Engineer: A tyrosine in a loop, just past the end of a strand, marks this site on the DUF302 domain-containing protein from Thermoanaerobacter.

The target sequence is: MFDFTLTTYKKTKELIEDLKKELKEENFGVLWEFELHKKLAEKGLPYNHSVTILEVCNPNAAAKIIAIDPMASYFLPCKIVIIEDTKETKVGVLKLAQLFSHMDSDNVEIKDIAKEIEERLIKIINKVV

The starting antibody Fv is: VH: QVQLQESGPGLVKPSETLSLTCTVSGFSVSKYPWHWVRQAPGKGLEWLGVIVDDERINYNTPFTSRLTISVDTSKNQFSLKLSSVTAADTAVYYCARSYHQRIDHWGQGTLVTVSS VL: EIVLTQSPDFQSVTPKEKVTITCRASQSVHNRLHWYQQKPDQSPKLLIKHATELESGIPSRFSGSGSGTDFTLTINSLEAEDAATYYCQQSATVLPTFGQGTKLEIK

This is the structural model for those sequences.
């Protein structure tokens, strides 16, 4: 499984407000908030779910990872994906440590940082759902 | 402080509809997800369904065709109707509240017997 | 559907002994696994939330451990009042599921 996903009855707007609060407490900045379903609708391609992507960054972790191997930029910044339909809202992240295992360097320090970041993002998601 | 109380007939005839009401005190019924869980004599807990509001209702798959859960915000109540009952539906029925999807408050439970 | 399988189904126990009950999930639930105690003729009561967090008012002899798919409820030095049925419940999804239960009886 490439993802860690939980479901909640919270609507996307409330969930994002709660996520931003907890992300700040964990020293993550929200770099970008993208409403994919709205972009598709602007292009005449309606989609019957809400899909929002948050790009989030812990600057200290990102700086360490890139300093070790800048090819890690393919997997950064981390994304929180929010998918809402009429019954539930899904919120999740990619398993970052698993993604980095595909890098040629196989660097233990990058894997340890990735695992720490993954666990902190999972903790944040657990708090808000 | 949150209190839940089940009410309804304790005896229901086969093929009829089992109907229960949960009265909520201490909190507004509109603020939380509300569940029905049952327990057949000597058996484990069986989750039946949840209502968050008029549009967000989920049923356990085996009950989808027979179960209706509804909410009445003016009375601060939510209700269960289970149609076409058989002896297999004899159980203690609990209403419950969840917070962060764990059930943190349970009603006393009410035994409903399905018998001729 | 996330299936929770408890072990054992039944255990005869002696006061003051350590008792261990397990719950296995069919897929990862991270730490979103909760434990309930149901004494005879009573409603279930929340004991442990998020795999390891003791609910307020619950004696410290109860503890929980595990993450992902494998979880354990431990009673360190069993009391006679702990004779009950114990259930695990997952909250990784909005559709909760319960384990089948583990009944503890005093020997």
């Amino acid at each position: 499984m490439f993802d860690f996903t939980l479901t909640t009855y919270k609507k996307t707007k409330e969930l994002i407000e709660d996520l931003k609060k907890e992300l700040k407490e964990e020293n993550f900045g929200v770099l970008w908030e993208f409403e994919l379903h709205k972009k598709l609708a602007e292009k005449g391609l309606p989609y019957n779910h809400s899909v929002t992507i948050l790009e989030v960054c812990n600057p200290n972790a990102a700086a360490k990872i890139i300093a070790i191997d800048p090819m890690a930029s393919y997997f950064l910044p981390c994304k929180i994906v929010i998918i809402e339909d009429t019954k539930e809202t899904k919120v999740g992240v990619l398993k970052l440590a698993q993604l980095f295992s595909h890098m040629d360097s196989d660097n233990v320090e990058i894997k340890d940082i990735a695992k720490e970041i993954e666990e902190r993002l999972i903790k944040i998601i657990n708090k808000v759902v | 402080q949150v209190q839940l109380q089940e009410s309804g007939p304790g005896l229901v005839k086969p093929s009829e509809t089992l109907s229960l009401t949960c009265t909520v005190s201490g909190f507004s019924v509109s603020k939380y997800p509300w569940h029905w869980v049952r327990q057949a004599p000597g058996k484990g807990l069986e989750w039946l369904g949840v209502i968050v509001d008029d549009e967000r209702i989920n049923y356990n798959t085996p009950f989808t065709s027979r179960l209706t859960i509804s909410v009445d915000t003016s009375k601060n109540q939510f209700s269960l109707k289970l149609s076409s009952v058989t002896a297999a539906d004899t159980a203690v029925y609990y209403c419950a509240r969840s917070y962060h999807q764990r059930i943190d408050h349970w009603g006393q439970g009410t035994l409903v017997t399905v018998s001729s | 559907e996330i299936v929770l399988t408890q072990s054992p189904d039944f255990q005869s126990v002696t006061p003051k002994e350590k008792v261990t009950i397990t719950c296995r999930a069919s897929q990862s639930v991270h730490n979103r696994l909760h434990w309930y105690q149901q004494k005879p003729d009573q409603s279930p009561k929340l004991l442990i939330k998020h795999a390891t967090e003791l609910e307020s008012g619950i004696p410290s002899r109860f503890s929980g451990s595990g993450s992902g798919t494998d979880f354990t409820l431990t009673i360190n030095s069993l009391e006679a009042e702990d004779a009950a049925t114990y259930y695990c419940q997952q909250s990784a999804t909005v559709l909760p599921t319960f384990g089948q239960g583990t009944k503890l009886e005093i020997k």

Analyst: That tyrosine is target Y9, which both antibody chains contact. Numbering is sequential along each chain; antibody residues are marked heavy or light, and the others belong to the target. Every structure and outcome here is predicted, with no binding measurements behind it.

Engineer: Heavy I57, in CDR-H2, only grazes K87. What does heavy I57T do?

Analyst: It outperforms the start in silico by a wide margin and becomes the baseline. Its backbone hydrogen-bonds to K87, while heavy N58 loses its bond to Y9. Heavy H100 and light R32 both gain contacts with V129, so the benefit may come from a shift in how the antibody sits.

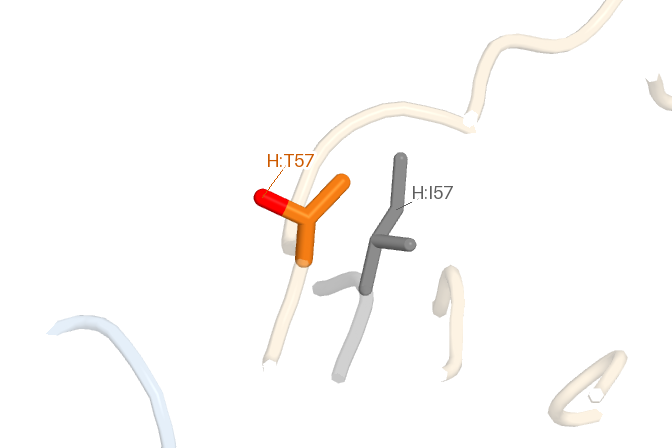
Heavy I57T, with the old side chain gray and the new one orange; target residues, blue in close-ups, are too distant to appear here. Each close-up shows one of several predicted models, with close polar atoms joined by dashes; some don't hold up in repeat predictions, and the text doesn't count them.

Engineer: Light R32, in CDR-L1, lies against L6, N126 and V129, hydrogen-bonding to the latter two. How does light R32S fare?

Analyst: It greatly underperforms the baseline. Of those contacts, serine keeps only a hydrogen bond to N126. It is probably too short to span the target's strand and chain end, and new bonds from the heavy chain do not compensate.

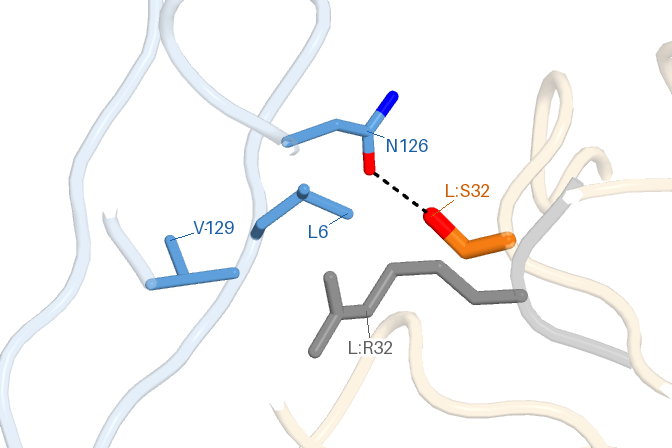
Light R32S with target L6, N126 and V129.

Engineer: Heavy R56, in CDR-H2, hydrogen-bonds to the Y9 backbone and sits near K11, another positive charge. What about heavy R56V?

Analyst: That variant underperforms. Valine merely brushes T86 and K87, although heavy N58 gains bonds to Y9 and K87. Losing arginine's backbone bond seems to cost more than relieving the charge repulsion returns.

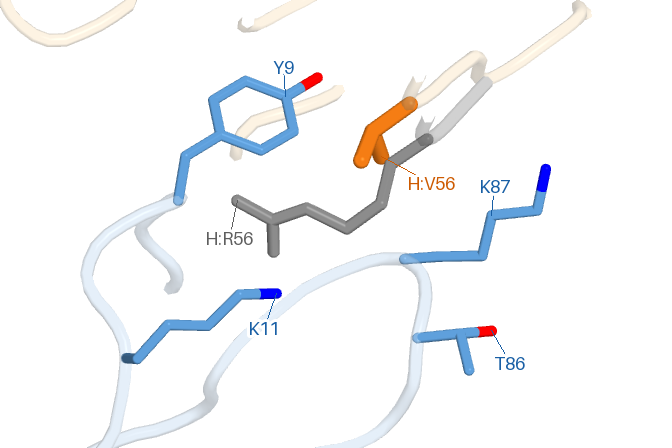
Heavy R56V with target Y9, K11, T86 and K87.

Engineer: In CDR-H3, heavy H100 rests on V129 and hydrogen-bonds to its backbone. What happens with heavy H100W?

Analyst: It underperforms severely in silico, and no reliable placement of the antibody emerges. Tryptophan may be too bulky beside the target's chain end, but there are no dependable contacts to confirm that.

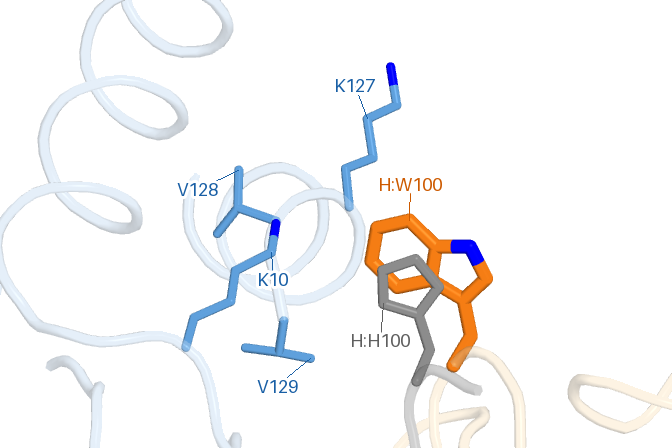
Heavy H100W with target K10, K127, V128 and V129.

Engineer: And light R32I, replacing the arginine that meets L6, N126 and V129?

Analyst: The baseline far outperforms it. Its binding arrangement is uncertain, though a plausible cause is that isoleucine has neither arginine's reach nor its hydrogen-bonding tip.

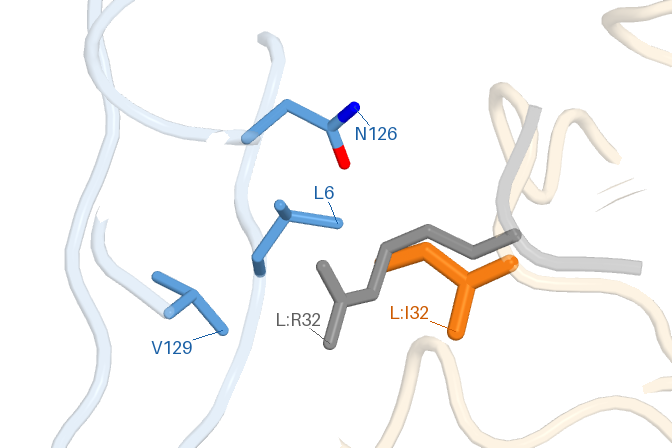
Light R32I, laid onto the earlier design's pose, with target L6, N126 and V129.

Engineer: Heavy Q101, in CDR-H3, makes only faint contact with T7, T8, Y9 and V129 in the baseline. How does heavy Q101R compare?

Analyst: It underperforms by a large margin, with no trustworthy model of the complex. Faint contact need not mean spare room: a longer, charged side chain may fit poorly among those residues.

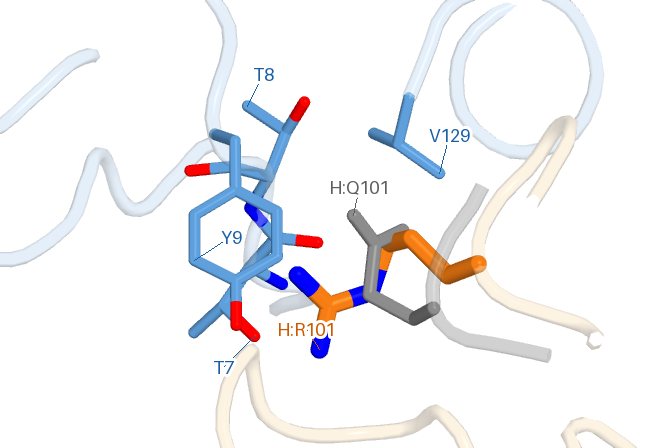
Heavy Q101R with target T7, T8, Y9 and V129.

Engineer: Light R32F puts an aromatic ring where arginine contacts L6, N126 and V129. What is the prediction?

Analyst: This variant greatly underperforms, and its position on the target is unresolved. With serine and isoleucine also losing, the site appears to need length and hydrogen-bond donors together.

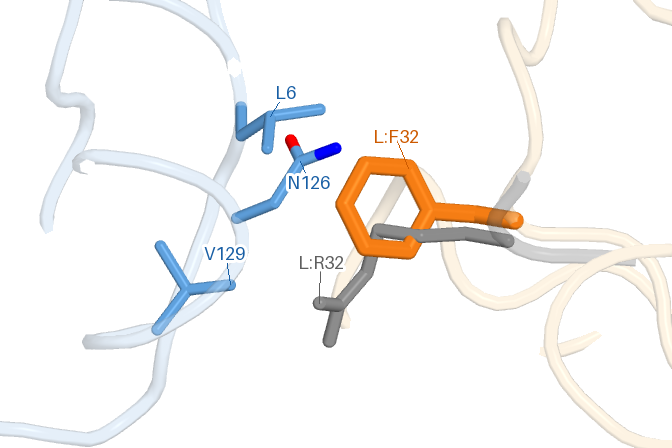
Light R32F with target L6, N126 and V129.

Engineer: Heavy R56E reverses the charge of the residue that bonds to the Y9 backbone near K11. What follows?

Analyst: It underperforms heavily and yields no convincing pose. Glutamate could in principle attract K11, but it cannot donate a hydrogen bond to a backbone carbonyl, which may matter more.

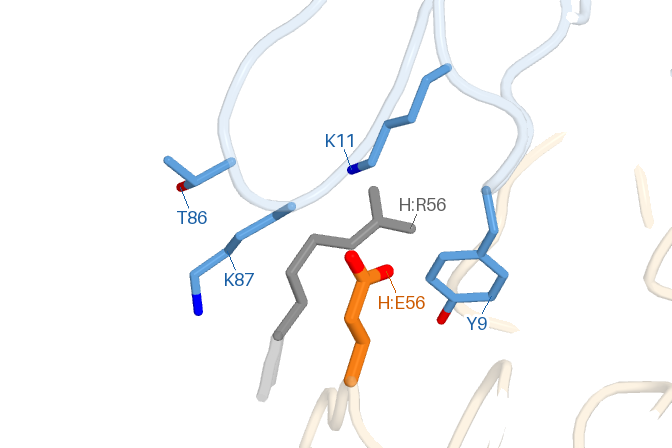
Heavy R56E with target Y9, K11, T86 and K87.

Engineer: What about heavy R56G, removing that side chain from beside Y9 and K11?

Analyst: It too underperforms by a wide margin, leaving the complex uncertain. Glycine may loosen the loop, but the likely problem it shares with valine and glutamate is losing arginine's bond to Y9.

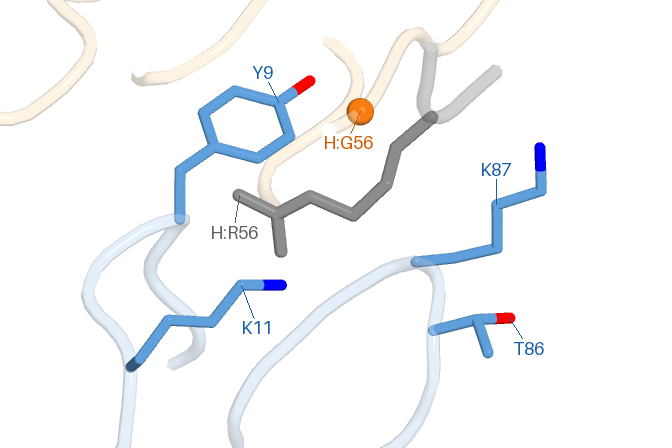
Heavy R56G with target Y9, K11, T86 and K87.

Engineer: Light V94, in CDR-L3, nestles against T7, T8, Y9 and E88, and its backbone bonds to T7. How does light V94I do?

Analyst: It underperforms in silico. Isoleucine retains all those contacts, so they do not explain the result. Light Q27 loses its packing with M1 and light R32 with N126, suggesting that the extra bulk nudges the light chain.

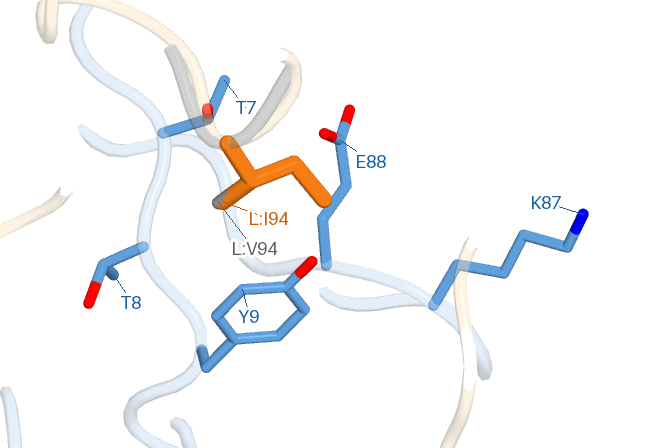
Light V94I with target T7, T8, Y9, K87 and E88.

Engineer: Heavy N58, in CDR-H2, just skims Y9 and K87. What does heavy N58D change?

Analyst: It outperforms the baseline and is carried forward with heavy I57T. Aspartate forms a salt bridge with K87, and both packs against and hydrogen-bonds to Y9. Heavy Q101 also bonds to the T7 backbone. Since the two side chains are almost the same size, the negative charge probably drives the gain.

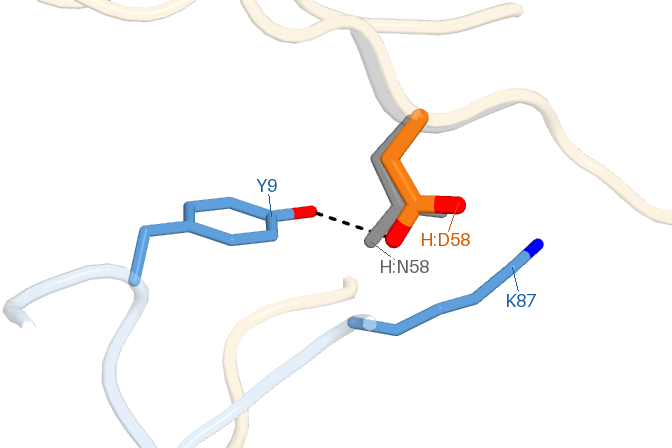
Heavy N58D, with the old binder laid onto the new pose, beside target Y9 and K87.

Engineer: Light T93, in CDR-L3, scarcely reaches T7. What about light T93F?

Analyst: This variant outperforms in silico, and the substitution joins the baseline. Phenylalanine lies against T7. Heavy H100 gains packing with K127 and light H30 bonds to the T5 backbone, while light V94 leaves E88. The broad ring probably covers the strand better than threonine can.

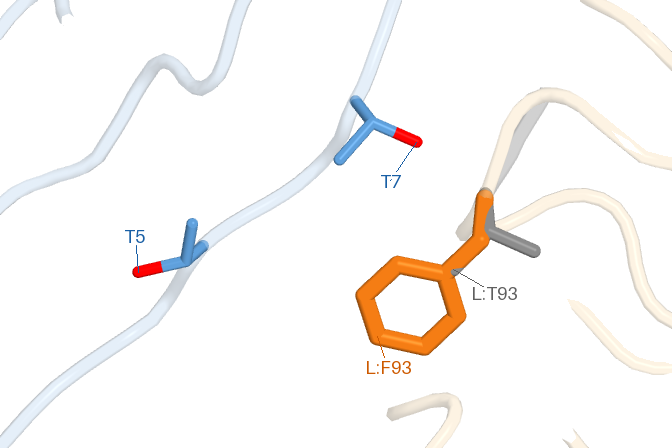
Light T93F with target T5 and T7.

Engineer: Heavy D58 now engages Y9 and K87. How does heavy D58N fare with light F93 in place?

Analyst: It greatly underperforms. Asparagine hardly contacts Y9, and the salt bridge disappears. That supports the inference that charge anchors this position.

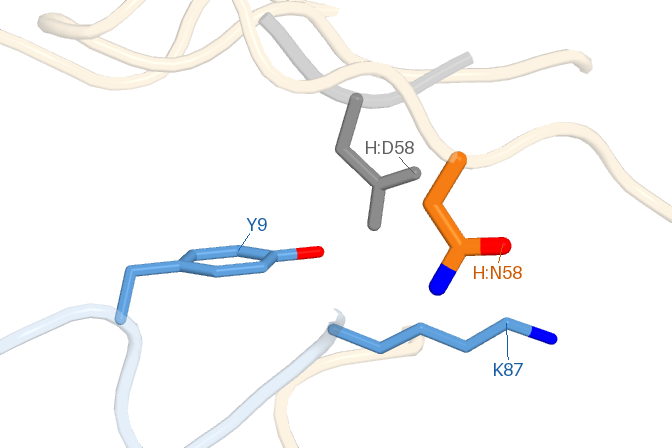
Heavy D58N with target Y9 and K87.

Engineer: Light A92, in CDR-L3, shares a backbone-to-backbone hydrogen bond with T7. What does light A92P do?

Analyst: The baseline outperforms it by far. The T7 bond survives, but heavy D58 loses its contacts with Y9 and heavy H100 leaves K127. Proline's rigid ring may reshape the loop and tilt the wider interface.

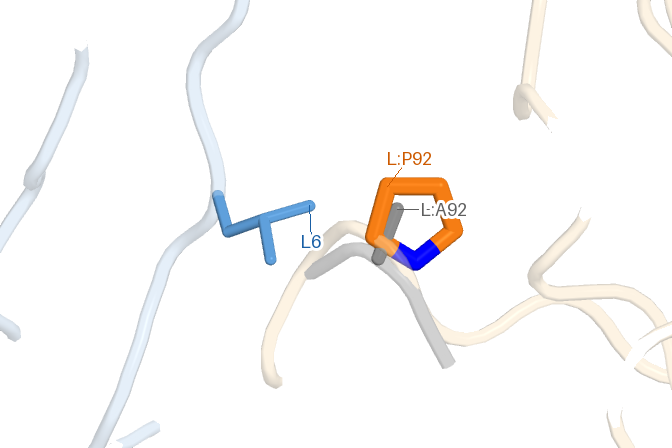
Light A92P with target L6.

Engineer: And heavy D58I, replacing the aspartate that bonds to Y9 and pairs with K87?

Analyst: It underperforms sharply. Isoleucine still lies against Y9, but makes neither the hydrogen bond nor the salt bridge. As with asparagine, a neutral side chain seems insufficient.

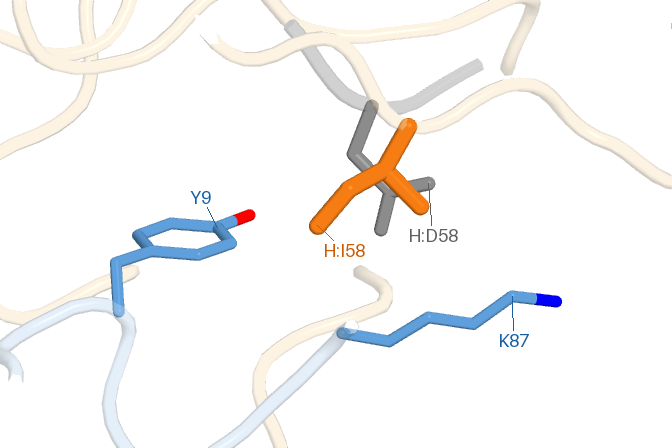
Heavy D58I with target Y9 and K87.

Engineer: Light V94 now covers T7, T8 and Y9, keeping its backbone bond to T7. How does light V94T compare?

Analyst: It underperforms the baseline. Threonine keeps those contacts and adds a hydrogen bond to E88, so the contacts offer no explanation. Burying a hydroxyl may cost more than that bond repays. Together with the isoleucine result, this suggests that valine's size and nonpolar character both matter.

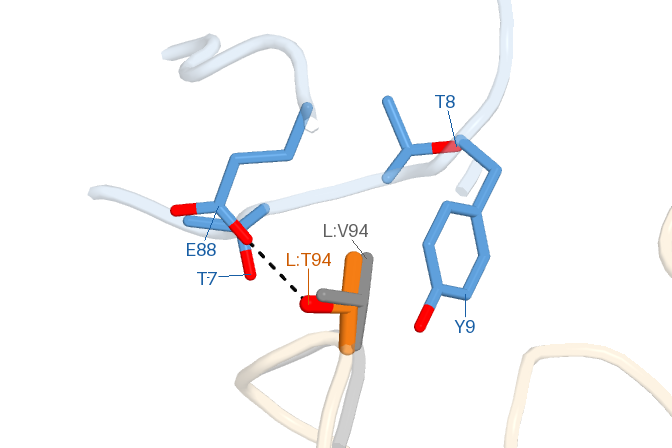
Light V94T with target T7, T8, Y9 and E88.

Engineer: Light H30, in CDR-L1, rests against F4 and bonds to the T5 backbone. What happens with light H30L?

Analyst: It underperforms by a large margin in silico. Leucine touches F4, L6, I122 and N126, but the T5 bond is gone, as are the contacts of heavy D58 with Y9 and heavy H100 with K127. The extra local packing may draw the antibody away from more useful interactions.

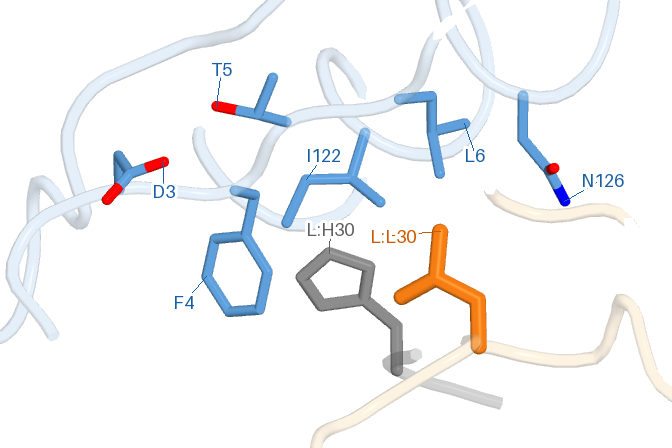
Light H30L with target F4, T5, L6, I122 and N126.

Engineer: Which design is best overall?

Analyst: The one carrying heavy I57T+N58D and light T93F. It far outperforms the start in silico, and its interface is predicted with confidence.

Its sequence is: VH: QVQLQESGPGLVKPSETLSLTCTVSGFSVSKYPWHWVRQAPGKGLEWLGVIVDDERTDYNTPFTSRLTISVDTSKNQFSLKLSSVTAADTAVYYCARSYHQRIDHWGQGTLVTVSS VL: EIVLTQSPDFQSVTPKEKVTITCRASQSVHNRLHWYQQKPDQSPKLLIKHATELESGIPSRFSGSGSGTDFTLTINSLEAEDAATYYCQQSAFVLPTFGQGTKLEIK

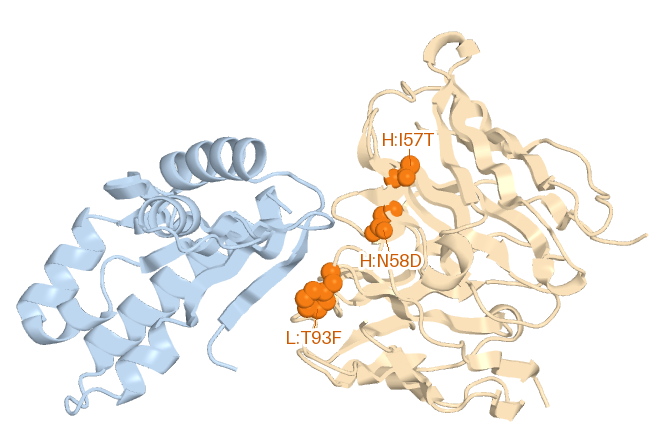
The whole final complex, with the target pale blue, the binder pale orange and the side chains that differ from the start as orange spheres.

Engineer: What does this target want from a binder?

Analyst: The predictions favor surrounding Y9 with nonpolar packing and directed hydrogen bonds. Heavy V50, heavy V52 and light V94 lie against it, heavy R56 reaches its backbone, and a negative charge at heavy 58 links it with K87. Threonine is favored over isoleucine at heavy 57.

Along the strand, they favor backbone bonds from light A92 and light V94 to T7, an aromatic ring at light 93, and a histidine at light 30 that meets both F4 and the T5 backbone. Heavy Q101 adds a bond to the T7 backbone. At the target's chain end, they favor the long hydrogen-bond donor light R32 and the compact ring of heavy H100, both holding V129.

They disfavor replacing either arginine, even the one near K11, or neutralizing heavy D58. The same goes for tryptophan at heavy 100, arginine at heavy 101, proline at light 92, leucine at light 30, and a larger or more polar residue at light 94. Trading hydrogen bonds to the target's backbone for hydrophobic bulk is predicted to be a poor exchange here.